The target is replication restart protein PriB from Vibrio vulnificus.

Target sequence: MTNRMELSGTVVKDPIRSQSPAGISHCRFWLEHRSVVVEADLPRQVFCRMPVVVSGKGSQDITQQIVLGSNIKVSGFVAYQTGRNGVGKLVLHADDIIHI

Starting minibinder sequence: GTITVWKGKFDDEPEWYVEGNNGKILFIFDADEDSKEEAKKALYDYLERNGLKASTDIDELIEQLSKSPVDSVSIEVEEN

Structure prediction before any mutation:
Amino acid sequence: MTNRMELSGTVVKDPIRSQSPAGISHCRFWLEHRSVVVEADLPRQVFCRMPVVVSGKGSQDITQQIVLGSNIKVSGFVAYQTGRNGVGKLVLHADDIIHI
Amino acid sequence: GTITVWKGKFDDEPEWYVEGNNGKILFIFDADEDSKEEAKKALYDYLERNGLKASTDIDELIEQLSKSPVDSVSIEVEEN
């Protein structure tokens, strides 16, 4: 079973940085992606915003240079954030960030 | 070990984070009344799948967290 996602884009709001009660850092941000892909032999403009979380020991090191406007490639796995009535959204749990 | 459930915020919306002892986020829930029961269910399922048991009362701790003045709770776990 495979759950690996890679997405590149621009950070479009100030990242939210916090520490858990145990003092472990985590960082959340929106990654905005824009590209042109070929679908059925036609160009299609693609736009999305993906919420990202980086957590655990080492999260500060890989996120400390991320700011509003950073261009980055993010890799990790997707998981569901559960909301009202069980309706929710995908979140990208990142373990690798490359600045472009 | 310890699982910590704590209140955070993202994009001006309140959320609950369930965090394992290695600092990784296990689950994220919107902070609303329906998420309380989903958080309990996710915690019990996580413990069972990992051969763990809680030495503290998960139901009581999650109820405490749902009240305004409490910002986090710690669930102590051990191998079953």

All structures and binding effects described here are computed estimates that await experimental testing.

## Candidate 1

Predicted binding by the N22M, G23T, D32Q variant falls far below that of the starting design, which remains the parent. No reliable complex emerges. Binder G23 originally forms a backbone hydrogen bond with target G56, and threonine may distort this loop, although the edits are not tested separately.

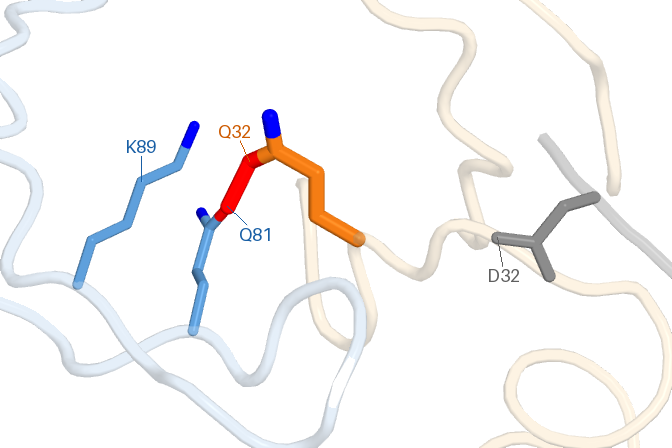
D32Q near target Q81 and K89, with the parent superposed on the new pose (old side chain gray, new orange, target blue). Each close-up shows one of several predicted models, with close polar atoms joined by dashes; some don't hold up in repeat predictions, and the text doesn't count them.

## Candidate 2

With K9E, I25L, L65F and S66A, predicted binding improves, and this candidate becomes the parent. Binder loop residue I25 contacts target S55 and H93, whereas L25 also reaches target H26 and V53. Leucine branches farther from the backbone and may fit this patch better, despite lost hydrogen bonds to target S55 and G56. The other edited positions make little or no contact, but their contribution cannot be excluded.

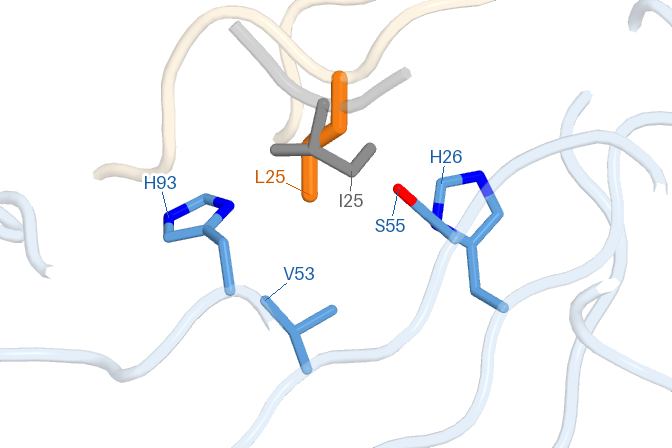
I25L with target H26, V53, S55 and H93.

## Candidate 3

The computed outcome of G20A, S35A and P69E is essentially unchanged target engagement, so the parent is kept. Of these binder positions, only S35 grazes the target, at T82. That contact disappears, while a new salt bridge between binder E33 and target R84 brings no net benefit.

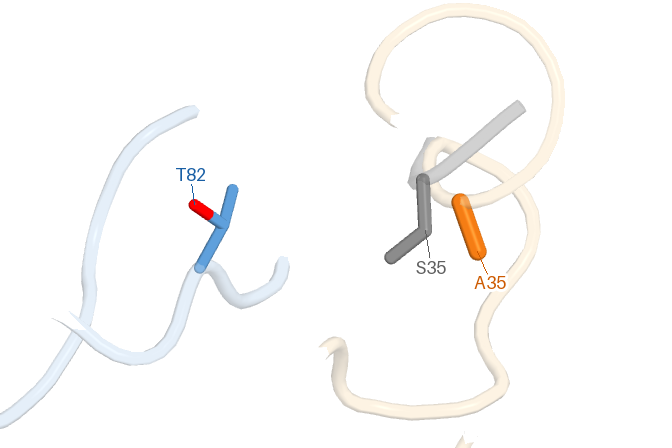
S35A with target T82.

## Candidate 4

The complex with the E38Y variant is predicted to be slightly tighter, and the edit is carried forward. In the binder's first helix, E38 rests against target T82. Tyrosine keeps that contact, extends to target N85 and G86, and hydrogen-bonds to the latter's backbone. Its broad ring and hydroxyl plausibly account for the gain.

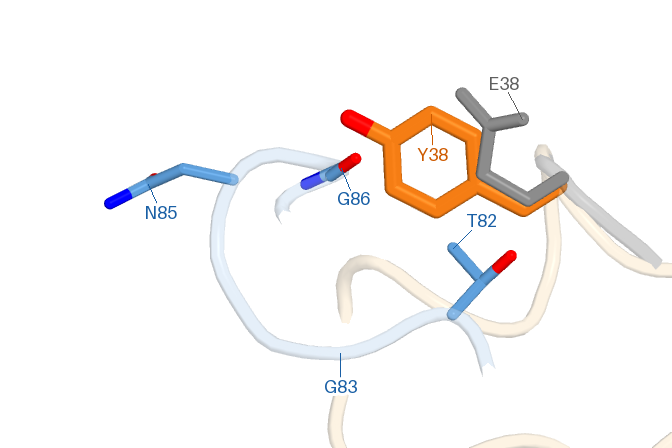
E38Y with target T82, G83, N85 and G86.

## Candidate 5

Modelled binding by the G23K, L25Y, I28Y, D32Y variant trails the parent's by a wide margin, and the edits are dropped. The binder can no longer be placed with confidence. In the parent, L25 fits against target H26, V53, S55 and H93, and binder I28 lies against target Q81. Tyrosines may be too bulky at these sites.

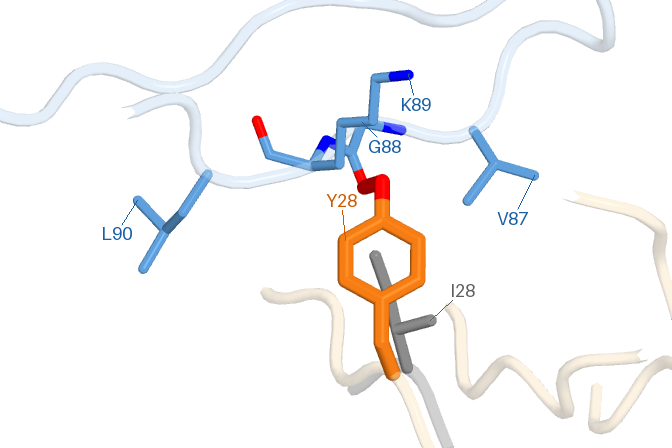
I28Y near target V87, G88, K89 and L90, with the parent superposed on the new pose.

## Candidate 6

With W6T, E19V, F29L and Y38H, predicted binding weakens sharply, and the parent stands. Binder W6 normally covers target S20, P21 and H26, while binder E19 hydrogen-bonds to target S20 and H26. The other two positions contact target T82. Shrinking the aromatic side chains and removing the carboxylate together may explain why no dependable binding mode remains.

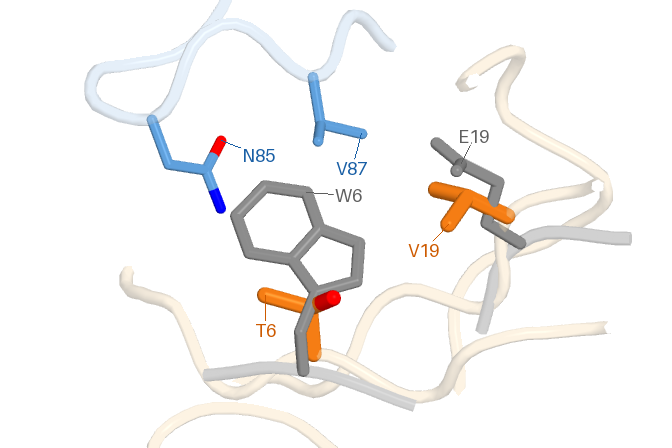
W6T and E19V near target N85 and V87, with the parent superposed on the new pose.

## Candidate 7

A39M has no appreciable effect on predicted engagement and is not adopted here. Neither side chain at this first-helix position touches the target consistently. Elsewhere, binder D32 gains a hydrogen bond to the target R84 backbone, while binder Y38 loses its bond to target G86.

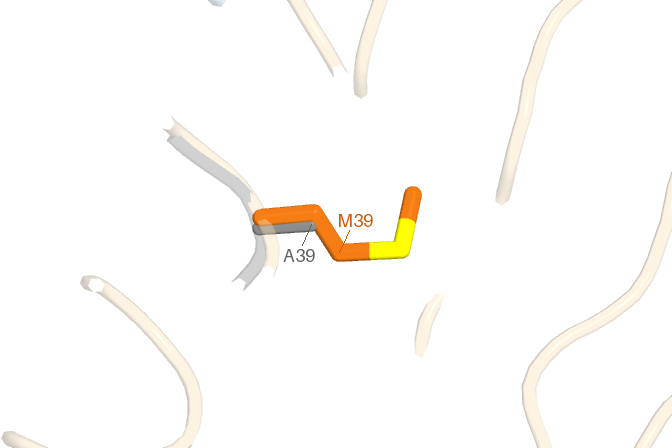
A39M, with no target residue close enough to draw.

## Candidate 8

The D30T complex is modelled to be about as tight as that of the parent, which is retained. In the binder's third strand, threonine preserves the hydrogen bond to target Q81 and backbone pairing with target T82. It gives up contact with target G83 and a salt bridge to target K89, possibly offset by a new bridge between binder D32 and target R84.

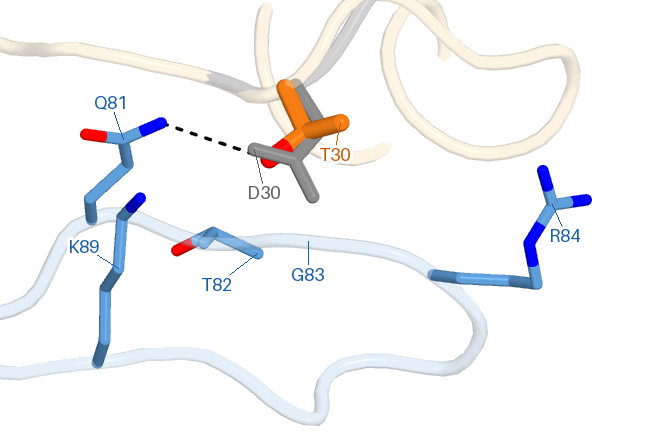
D30T with target Q81, T82, G83, R84 and K89.

## Candidate 9

Predicted binding by the E9I variant resembles the parent's, and the edit is set aside. Both side chains at this first-strand position only brush target I16, which probably explains why exchanging a charge for a hydrophobic group matters little.

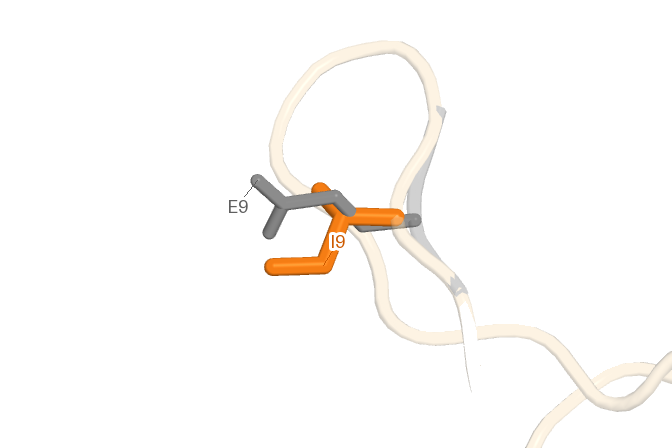
E9I, with no target residue close enough to draw.

## Candidate 10

With F27H, S35A and S68G, computed binding holds steady, leaving the parent in place. Binder F27, in the third strand, has no stable target contact, whereas histidine hydrogen-bonds to target T82. Such a bond may merely repay the cost of removing water from its polar partners.

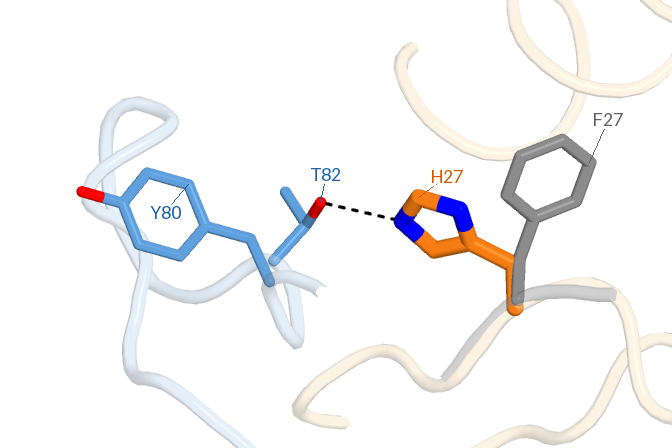
F27H with target Y80 and T82.

## Candidate 11

The predicted outcome of L25D is a large loss of engagement, and the edit is discarded. Leucine's packing against target H26, V53, S55 and H93 gives way to an uncertain placement of the whole binder. Aspartate is short, charged and costly to bury, so this single edit suggests that the patch needs a nonpolar partner.

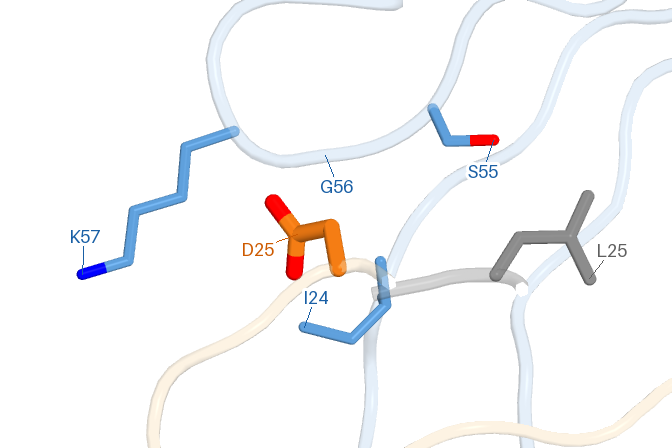
L25D near target I24, S55, G56 and K57, with the parent superposed on the new pose.

## Candidate 12

The complex with the N21S, A39M, S68G variant is predicted to be slightly tighter, making this the new parent. None of these positions touches the target consistently, before or after. Binder D32 gains a hydrogen bond to the target R84 backbone, but it does so in neutral candidates too, so the contacts do not explain the gain.

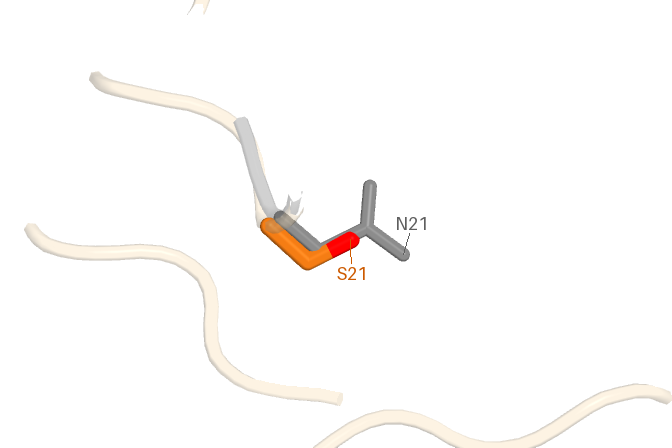
N21S, with no target residue close enough to draw.

## Candidate 13

Computed binding by the I28V variant slightly trails the parent's, so isoleucine stays. Valine in the third strand still contacts target Q81 and pairs with the target T82 backbone. Being one carbon smaller, it may pack less fully, and binder E19 and L25 also lose interactions with target H26.

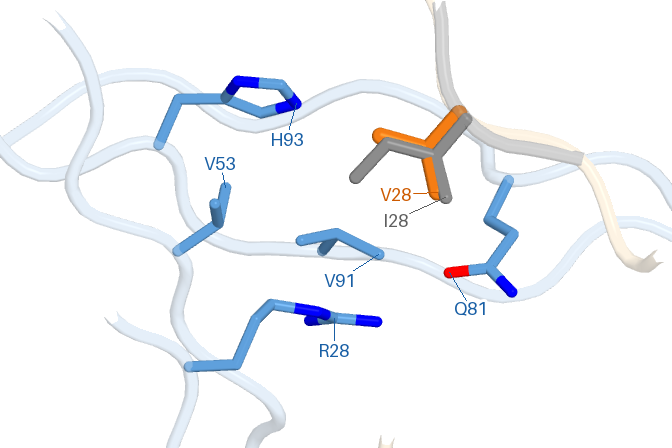
I28V with target R28, V53, Q81, V91 and H93.

## Candidate 14

With G8D, I28V and D34N, predicted binding weakens greatly, and the parent is kept. Binder D8 gains a hydrogen bond to target S18, but binder V28 loses backbone pairing with target T82. Binder N34 lacks aspartate's packing against target R84 and its hydrogen bond to the target N85 backbone. Because I28V alone costs little, the other edits or the combination probably drive the loss.

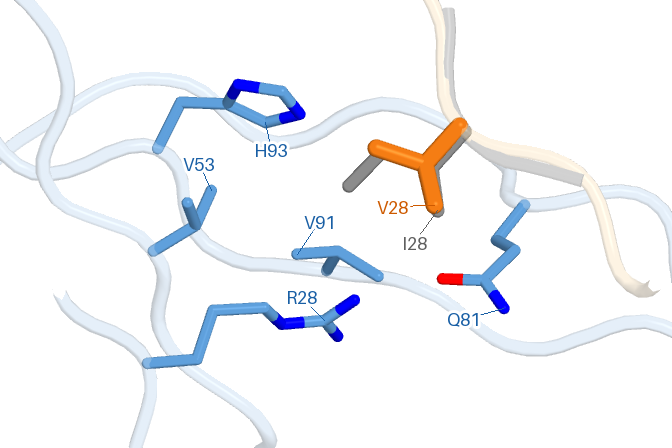
I28V in this combination, with target R28, V53, Q81, V91 and H93.

## Candidate 15

The modelled outcome of E9F, F10Q and F29H is a large loss of engagement, and none is retained. Binder F10, in the first strand, lies against target R28, F29, W30 and P51. Glutamine adds hydrogen bonds but no longer reaches target P51, and binder D11 loses its hold on target W30. Binder H29 also adds hydrogen bonds, to target T82. The new polar contacts apparently cannot replace aromatic packing, although no edit is isolated.

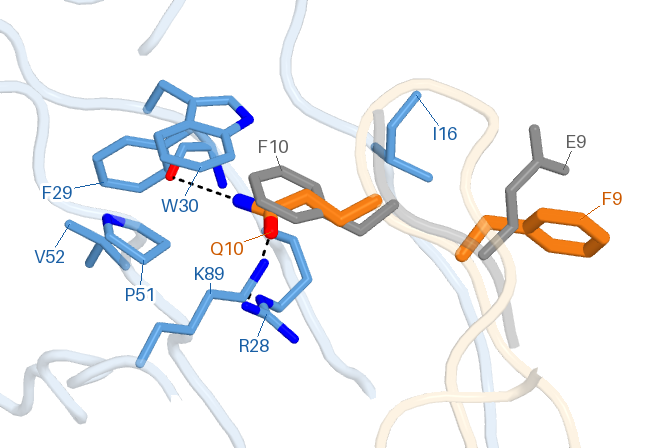
F10Q and E9F with target residues including I16, R28, F29, W30 and P51.

## Candidate 16

The complex with the W6H, F10A, E19Y, D30T variant is predicted to be far weaker than the parent's, and the edits are rejected. No trustworthy arrangement is found. Since D30T alone is tolerated, likelier causes are the reduced packing surface at binder positions 6 and 10 or disruption of binder E19's hydrogen bonds to target S20 and H26.

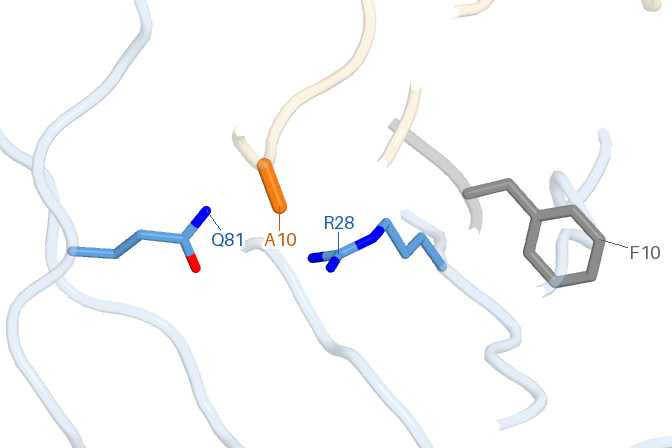
F10A near target R28 and Q81, with the parent superposed on the new pose.

## Final design

Candidate 12 is the best overall, with predicted binding far above that of the starting design. It carries K9E, N21S, I25L, E38Y, A39M, L65F, S66A and S68G.

Final sequence: GTITVWKGEFDDEPEWYVEGSNGKLLFIFDADEDSKEYMKKALYDYLERNGLKASTDIDELIEQFAKGPVDSVSIEVEEN

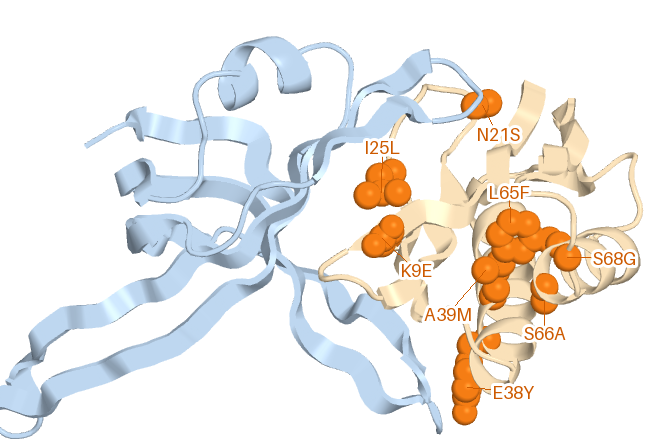
The final complex, with the target pale blue, the binder pale orange and side chains that differ from the start as orange spheres.

## What the predictions favor

Single edits give the clearest guidance. The predictions favor a nonpolar residue such as leucine at binder position 25, against target H26, V53, S55 and H93. They slightly prefer isoleucine to valine at binder position 28, and tyrosine to glutamate at 38, where it spans target T82, N85 and G86.

Combined edits and the final model suggest keeping large aromatics at binder positions 6 and 10, against target P21 and W30 respectively, and preserving backbone pairing from binder positions 28 and 30 to target T82. Binder E19 supplies hydrogen bonds to target S20 and H26. Binder D11 and E15 form salt bridges with target K13 and R28, although neither is tested by editing.

The predictions argue against aspartate at binder position 25 and, less directly, against crowding positions 23, 25 and 28 or trading aromatic packing for additional hydrogen bonds.